# Fitting an antibody to the helices of an aminotransferase

How does an antibody grip a surface that is both greasy and charged? This site, on an aminotransferase class I/class II large domain-containing protein from a Verrucomicrobiota bacterium, is mostly helical, with leucine, valine and methionine beside lysine, arginine and glutamate. A binder has to cover hydrophobic surface without stranding polar groups away from water.

Target sequence: MRNLPFYRANFKEIIRLREQVASALASVGFVVLPSQTNFLLVKPPRLVARTWQRKLREHNVLVRWFSDSRVKDYLRITIGSEKEMGALMRTVKAILKR

Starting antibody Fv: VH: QVQLQESGPGLVAPSQSLSITCTVSGFSLTSYSVNWVRQPPGKGLEWLGMIREDGSTNYNSALKSRLSISKDNSKSQVFLKMNSLHTDDTARYYCARFDYNSGYYWGQGTTLTVSS VL: DIVLTQSPASLSASVGETVTITCRASGNVWELLAWYQQKQGKSPQLLVYYADNLEDGVPSRFSGSGSGTQYSLKINSLQPEDFGSYYCQHYDSKSATFGGGTKLEIK

In silico complex, binder last:
């Protein structure tokens, strides 16, 4: 027997968080590609994506960067828990701090 | 230095239209979005809408049917238009530059009175 | 469509006191929240951005805090020049919204 209500709630939560995080990143200067998955592809502001990936890692926020020329300007951010997305946004805020 | 200055008609009759111009200096309209906010006498701040670097817009949903924001990048001007004015539209109207890292830098505002 | 509920609506305090103004959001605003001061007859002025980052030139007696849906502005050692109105603001890529304001009067 499948636990369908639990799986539906989990998908709904992922979609809600994805849309909220996409909007938050866009509001601080990221270019956020449309997504139907559990991750976002984002082009960060100010610094190249590889530098962003390193700075985020220094704060224990793990995102994916790829050297492929077609996507080297982007980061892949998996949608985690609300707590994990909060940590992402606080770290983004710290990196953007003047 | 960054400056925004609003200019408008001051007094307008009900049912007429408002046109306010925001003239900016010290930054390019191709690099920053500009937002419009109003404040009725003795009351709080109400966001009206924005125009982005690329010319796209968003509006306060309660006022969307009456609002239009446009700009001329070469003249460093942003325009707010509002139709079908009512006395409740009496307010000080501000334009503000939005910066991702710090929020709004405000103009001085211009007062609109809607009265017969 | 985020709604910001600011409290108190008005507040009186003496010079030297510490005051706290709160801003509650109807949903998570991800610390994308600013605080403005508006003195009588003047335009609003930025105090705090990103919930807790002090704008350059703002005295260190001002501080912001909060996360999720709950945010605060604290003014330590209140000075006579601090009276006026205070507004919280949330913005995202499509809109902005303001709290209803707090009028701070000095006794």
């Amino acid at each position: 027997m499948r636990n369908l209500p639990f799986y539906r709630a989990n998908f709904k939560e992922i979609i809600r968080l994805r849309e909220q995080v996409a909007s938050a990143l866009a509001s601080v200067g990221f270019v956020v590609l449309p997504s139907q998955t559990n991750f976002l592809l984002v082009k960060p502001p100010r610094l190249v994506a590889r530098t962003w990936q390193r700075k985020l890692r220094e704060h224990n926020v793990l995102v994916r960067w790829f050297s492929d020329s077609r996507v080297k300007d982007y980061l892949r951010i998996t949608i985690g828990s609300e707590k994990e997305m909060g940590a992402l946004m606080r770290t983004v805020k710290a990196i953007l701090k003047r | 230095q960054v400056q925004l200055q609003e200019s408008g008609p001051g007094l307008v009759a009900p049912s007429q239209s408002l046109s306010i111009t925001c003239t900016v200096s010290g930054f390019s309209l191709t690099s920053y979005s500009v937002n419009w906010v109003r404040q009725p006498p003795g009351k709080g701040l109400e966001w009206l809408g924005m125009i982005r670097e690329d010319g796209s817009t968003n509006y306060n949903s309660a006022l969307k049917s009456r609002l239009s924001i446009s700009k001329d990048n070469s003249k460093s001007q942003v325009f707010l238009k509002m139709n079908s004015l009512h006395t409740d539209d009496t307010a000080r109207y501000y334009c503000a530059r939005f910066d991702y890292n710090s929020g709004y830098y405000w103009g001085q505002g211009t007062t609109l009175t809607v009265s017969s | 469509d985020i709604v910001l509920t600011q409290s108190p609506a008005s507040l009186s305090a003496s010079v030297g006191e510490t005051v706290t103004i709160t801003c509650r959001a109807s949903g998570n605003v991800w610390e994308l929240l600013a605080w403005y001061q508006q003195k009588q007859g003047k335009s609003p002025q930025l105090l705090v951005y990103y919930a807790d980052n002090l704008e350059d030139g703002v005295p260190s007696r001002f501080s912001g805090s909060g996360s999720g849906t709950q945010y605060s502005l604290k003014i330590n050692s209140l000075q006579p020049e601090d009276f006026g109105s205070y507004y919280c603001q949330h913005y995202d890529s499509k809109s902005a919204t303001f709290g209803g304001g707090t009028k701070l009067e000095i006794k």

H: and L: mark the antibody's heavy and light chains, and residues without a prefix belong to the target. Numbering runs sequentially along each chain. Nothing here is measured experimentally; structures and binding effects are computational predictions. Each mutant is built on the running best and compared with it.

## H:Asn101Leu and L:Trp30Gln

With these changes in CDR-H3 and CDR-L1, predicted binding is far weaker. The original L:Trp30 lies across Leu17, Gln20, Ala24, Met85, Gly86 and Met89, while H:Asn101 only grazes Arg46, Leu96 and Arg98. Losing the broad indole ring is a plausible cause, but the mutant cannot be placed reliably, and this pair does not separate the changes.

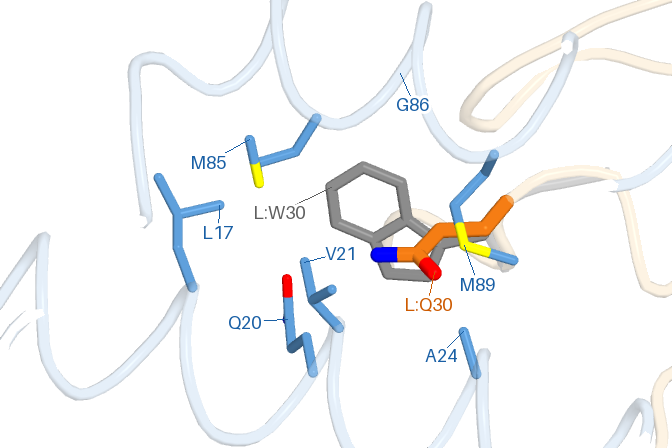
L:Trp30Gln is overlaid on the earlier pose, with the old side chain gray, the new one orange, and target residues including Gln20, Ala24 and Met89 blue. Each close-up shows one of several predicted models, with close polar atoms joined by dashes; the text follows the consensus of the predictions, so the two can differ.

## L:Asn28Trp

Predicted affinity falls sharply with tryptophan at this CDR-L1 position. The asparagine hydrogen-bonds to Glu82, and no trustworthy pose emerges after the swap. A bulky ring probably makes a poor substitute for a compact amide beside that carboxylate.

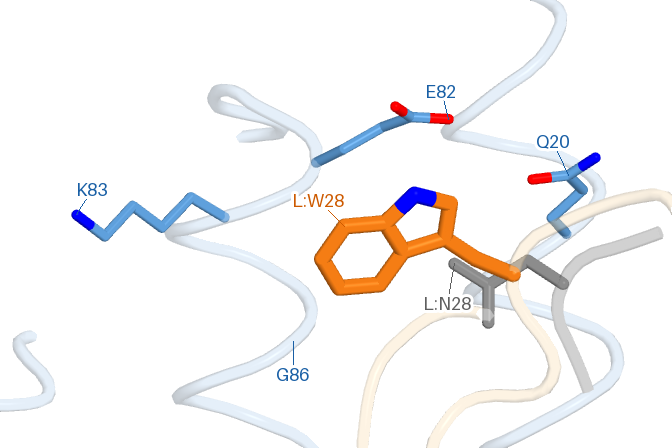
L:Asn28Trp is shown with Gln20, Glu82, Lys83 and Gly86.

## L:Tyr49Pro and L:Tyr50Trp

Predicted binding is improved, and both changes enter the running best. In the framework, L:Tyr49 only brushes Lys97 and Arg98, and proline makes no lasting contact. In CDR-L2, L:Trp50 keeps the tyrosine's contacts with Val28 and Lys93, including a backbone hydrogen bond to the lysine, and also reaches Leu96.

Elsewhere, L:Ser93 settles against Ser27 and H:Tyr100 leaves Gly29. The larger ring may cover more hydrophobic surface, though neither change can be credited alone.

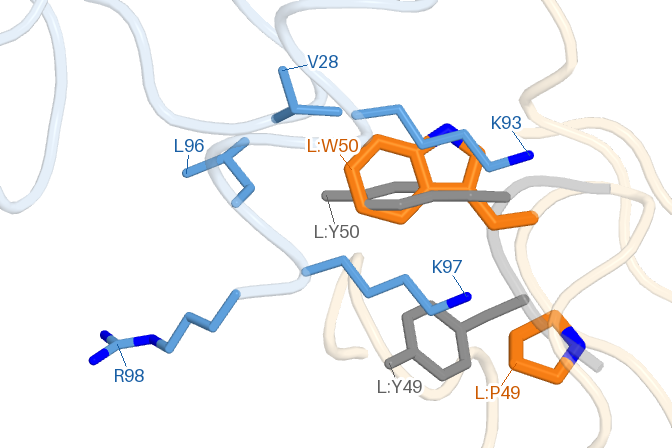
L:Tyr49Pro and L:Tyr50Trp appear with Val28, Lys93, Leu96, Lys97 and Arg98.

## L:Glu31Tyr

This CDR-L1 change is expected to help, and it is carried forward. Glutamate forms a salt bridge with Lys93, whereas tyrosine rests against Met89, Arg90 and Lys93. Arginine and lysine have long hydrocarbon stems, which, together with methionine, probably make a good bed for an aromatic ring.

The neighbors adjust too. Hydrogen bonds appear from H:Asn101 to the Leu96 backbone and from L:Asn53 to Lys93, and L:Ser93 trades its packing against Ser27 for a backbone hydrogen bond. L:Trp50 gives up its Leu96 contact and its backbone bond to Lys93.

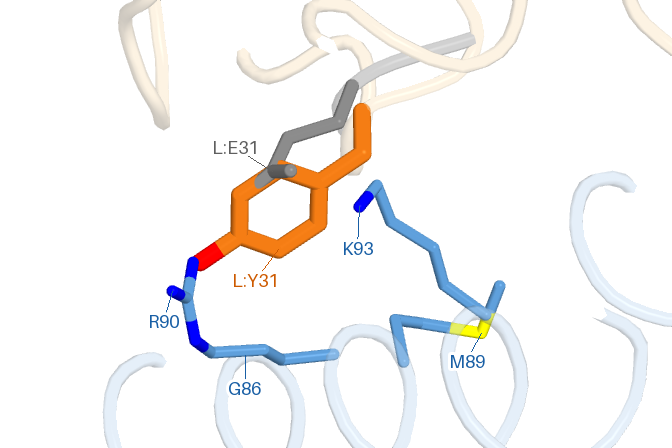
L:Glu31Tyr is drawn beside Gly86, Met89, Arg90 and Lys93.

## L:Asp92Asn

Removing this CDR-L3 charge leaves predicted binding essentially unchanged, so aspartate stays. Either side chain merely skims Ser23 and Ser27, which suggests that the charge matters little here.

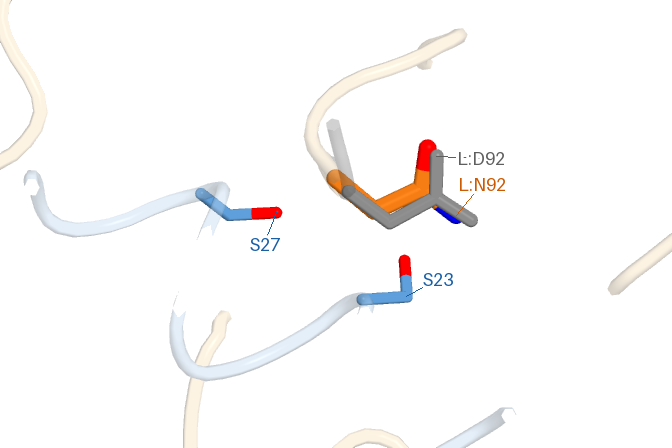
L:Asp92Asn is shown near Ser23 and Ser27.

## H:Phe98Tyr

Predicted affinity holds about level when this CDR-H3 ring gains a hydroxyl. Phenylalanine hardly reaches Ser27, while tyrosine leans on it and hydrogen-bonds to its backbone. However, L:Ser93 loses its own bond to Ser27, so gain and loss may cancel. The change is not kept.

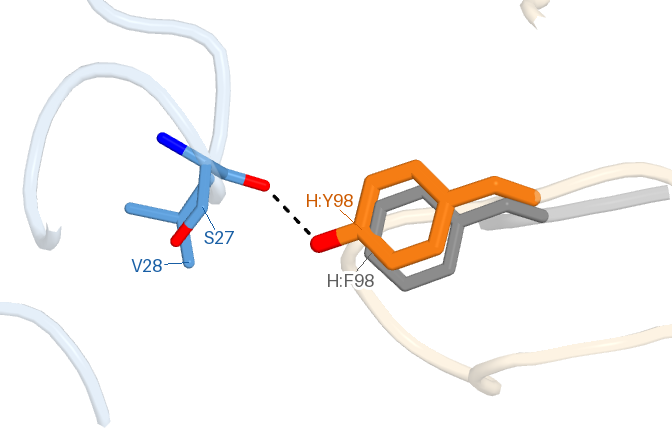
H:Phe98Tyr appears with Ser27 and Val28.

## L:Trp30Asn and L:Asp92Thr

Together, these changes are expected to hurt badly. In the running best, L:Trp30 adds a hydrogen bond to Gln20 to its broad packing, while L:Asp92 is peripheral. The mutant has no dependable pose. Asparagine is probably too small to replace the ring, although the threonine could share the blame.

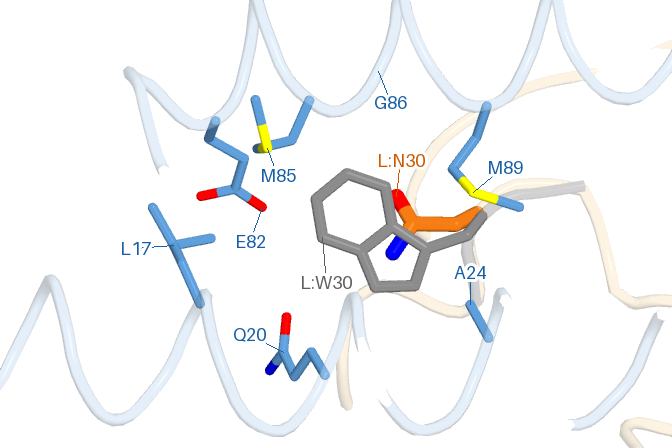
L:Trp30Asn is overlaid on the earlier pose near Leu17, Gln20, Ala24, Met85 and Met89.

## H:Asn101Leu

Predicted binding is reduced with this change alone. Leucine makes nonpolar contact with Leu96, but its side chain cannot reproduce the asparagine's hydrogen bond to that residue's backbone. In this setting, the new packing seems too limited to repay the loss.

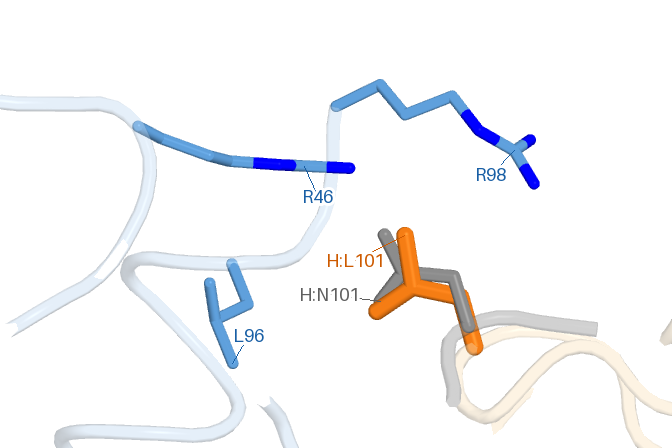
H:Asn101Leu is drawn with Arg46, Leu96 and Arg98.

## H:Gly103Ser

Predicted affinity rises, and this CDR-H3 serine joins the running best. Neither glycine nor serine stays in contact with the target. Nearby, H:Asn101 moves its hydrogen bond from the backbone of Leu96 to that of Val28, while H:Tyr100 loses contact with Leu96 and L:Ser93 with Ala26.

These contacts do not readily explain the gain. Serine is less flexible than glycine and may favor a different loop shape.

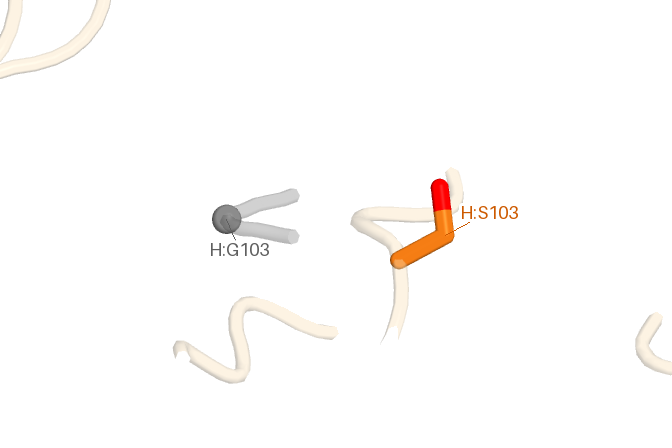
H:Gly103Ser is shown with the old binder overlaid on the new pose and no target residue close enough to draw.

## L:Trp30His and L:Leu32Lys

This CDR-L1 pair makes predicted binding much weaker, with no reliable placement on the target. In the running best, L:Trp30 now also reaches Val21 and Glu82, and L:Leu32 sits against Ala24. Shrinking the ring and putting a charge beside nonpolar surface could each be costly.

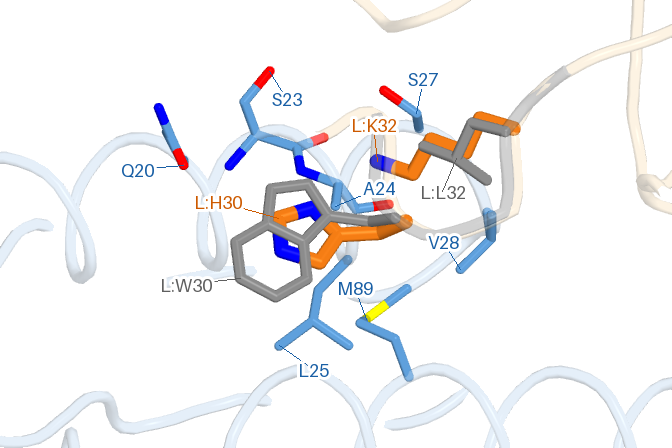
L:Trp30His and L:Leu32Lys are overlaid on the earlier pose near Gln20, Ala24, Val28 and Met89.

## L:Leu32Tyr

Tyrosine here brings a steep fall in predicted affinity. Leucine fits against little Ala24, where a longer, rigid ring may lack room. Crowding remains an inference, since the mutant yields no convincing pose to inspect.

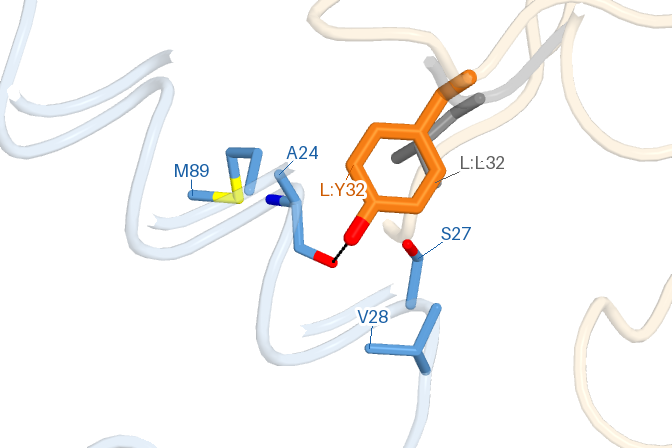
L:Leu32Tyr appears with Ala24, Ser27, Val28 and Met89.

## L:Trp30His

Predicted binding is greatly reduced by histidine alone. It still hydrogen-bonds to Gln20 and touches Gln20, Ala24 and Met89, but it loses the tryptophan's reach to Leu17, Val21, Glu82, Met85 and Gly86. Because the hydrogen bond survives, the indole's value probably lies in its broad coverage. That reading also fits the paired mutants carrying glutamine, asparagine or histidine here.

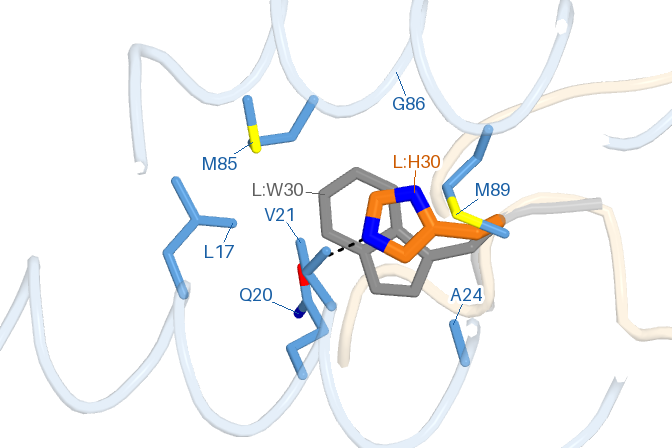
L:Trp30His is drawn among Leu17, Gln20, Val21, Ala24, Met85, Gly86 and Met89.

## H:Asn101Leu revisited

With H:Ser103 present, the leucine leaves predicted binding about the same and is not adopted. The asparagine's bond to the Val28 backbone goes, but leucine nestles against Val28, Arg46 and Leu96 and makes a backbone hydrogen bond with Arg46. L:Trp50 also regains Leu96. This fuller compensation may explain why a previously costly change is now tolerated.

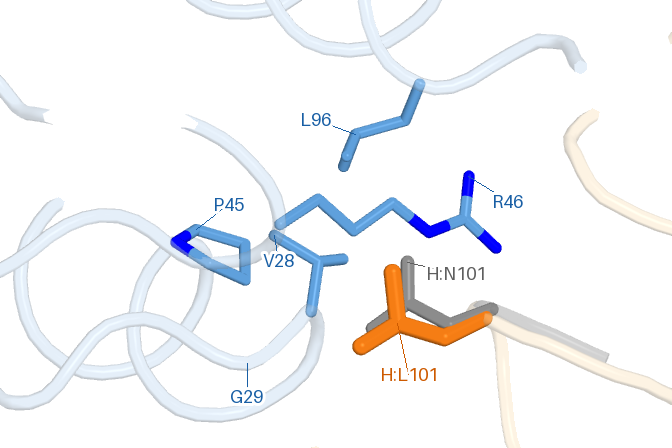
H:Asn101Leu is shown with Val28, Gly29, Pro45, Arg46 and Leu96.

## L:Asp52Met

Predicted affinity falls a long way with this CDR-L2 change. Aspartate forms a salt bridge with Lys93, which methionine scarcely touches. L:Asn53 also loses its hydrogen bond to that lysine, and a new contact between L:Trp50 and Met89 does not compensate. With aromatic rings against its stem, Lys93 likely needs a negative partner at its tip.

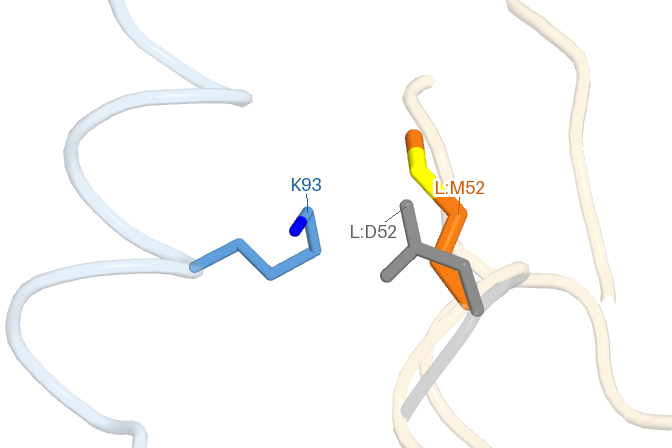
L:Asp52Met appears beside Lys93.

## H:Asn101Met and L:Tyr31Val

Predicted binding is weaker for this pair. H:Met101 exchanges the bond to the Val28 backbone for packing against Val28, Pro45 and Arg46, plus a backbone hydrogen bond with Arg46. L:Val31 loses the tyrosine's Met89 contact and only grazes Arg90 and Lys93.

L:Trp50 gains contact with Leu96 and Lys97 and a backbone bond to Lys93, but the hydrogen bonds from L:Trp30 to Gln20 and from L:Asn53 to Lys93 disappear. Lost tyrosine packing is a reasonable suspect, though it is not tested separately here.

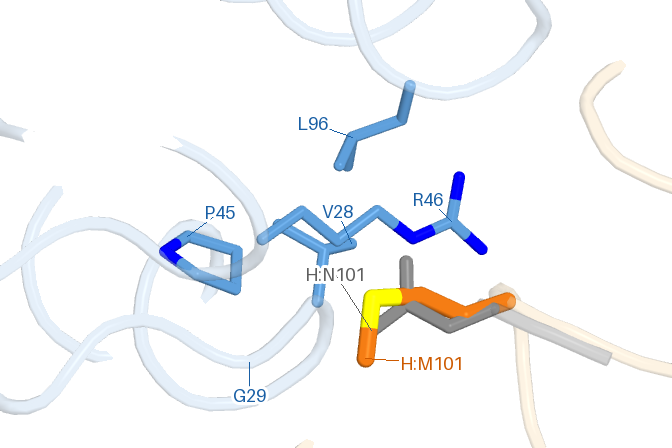
H:Asn101Met is drawn with Val28, Gly29, Pro45, Arg46 and Leu96.

## L:Ser93Glu

This CDR-L3 change makes no appreciable difference to predicted binding, and serine stays. Both residues form the backbone hydrogen bond with Ser27, so the side chain's identity seems to matter little.

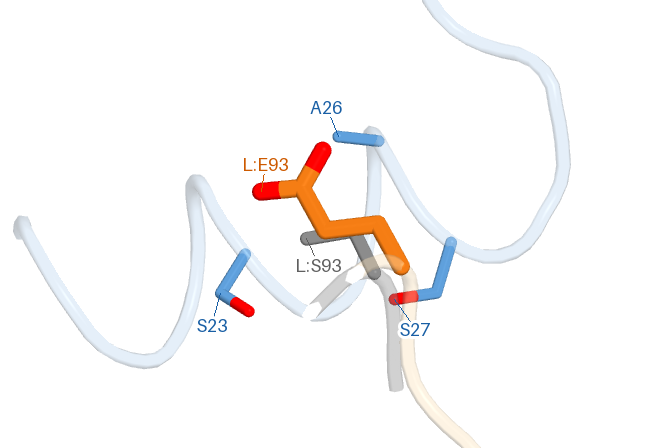
L:Ser93Glu is shown near Ser23, Ala26 and Ser27.

## The resulting design

The overall best carries H:Gly103Ser, L:Glu31Tyr, L:Tyr49Pro and L:Tyr50Trp. Its predicted binding is far stronger than the starting antibody's, and its interface is modelled with confidence.

Final sequence: VH: QVQLQESGPGLVAPSQSLSITCTVSGFSLTSYSVNWVRQPPGKGLEWLGMIREDGSTNYNSALKSRLSISKDNSKSQVFLKMNSLHTDDTARYYCARFDYNSSYYWGQGTTLTVSS VL: DIVLTQSPASLSASVGETVTITCRASGNVWYLLAWYQQKQGKSPQLLVPWADNLEDGVPSRFSGSGSGTQYSLKINSLQPEDFGSYYCQHYDSKSATFGGGTKLEIK

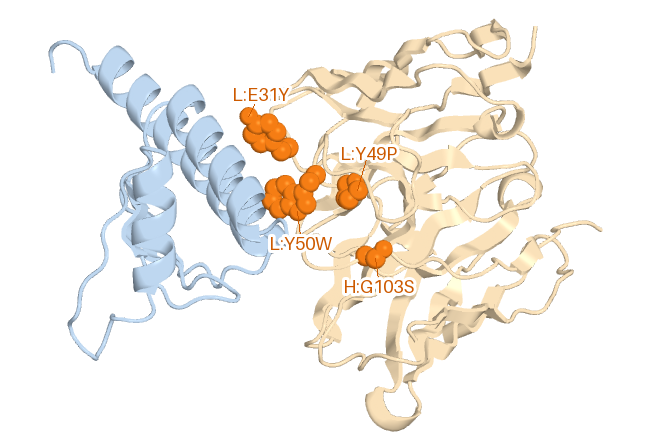
The whole final complex has the target in pale blue, the binder in pale orange, and side chains that differ from the start as orange spheres.

## What this target wants

The predictions favor an interface carried mainly by the light chain. Its anchor is L:Trp30, a large aromatic spanning the surface from Leu17 and Ala24 to Met85 and Met89. Beside it, they favor a compact hydrogen-bond donor for Glu82 (L:Asn28) and a modest aliphatic side chain against Ala24 (L:Leu32).

Around Lys93, the favored arrangement combines aromatic packing from L:Tyr31 and L:Trp50 with a negative charge from L:Asp52 and a hydrogen bond from L:Asn53. The support for L:Trp50 comes only in combination with L:Pro49. On the heavy chain, H:Tyr100 and H:Asn101 meet Val28, and H:Ser103 appears to help indirectly.

The predictions argue against shrinking L:Trp30, putting bulky rings in place of L:Asn28 or L:Leu32, or trading the L:Asp52 salt bridge for a hydrophobic side chain. H:Phe98, L:Asp92 and L:Ser93 tolerate the single changes tried, without predicted gain, while the effect of replacing H:Asn101 depends on the loop around it.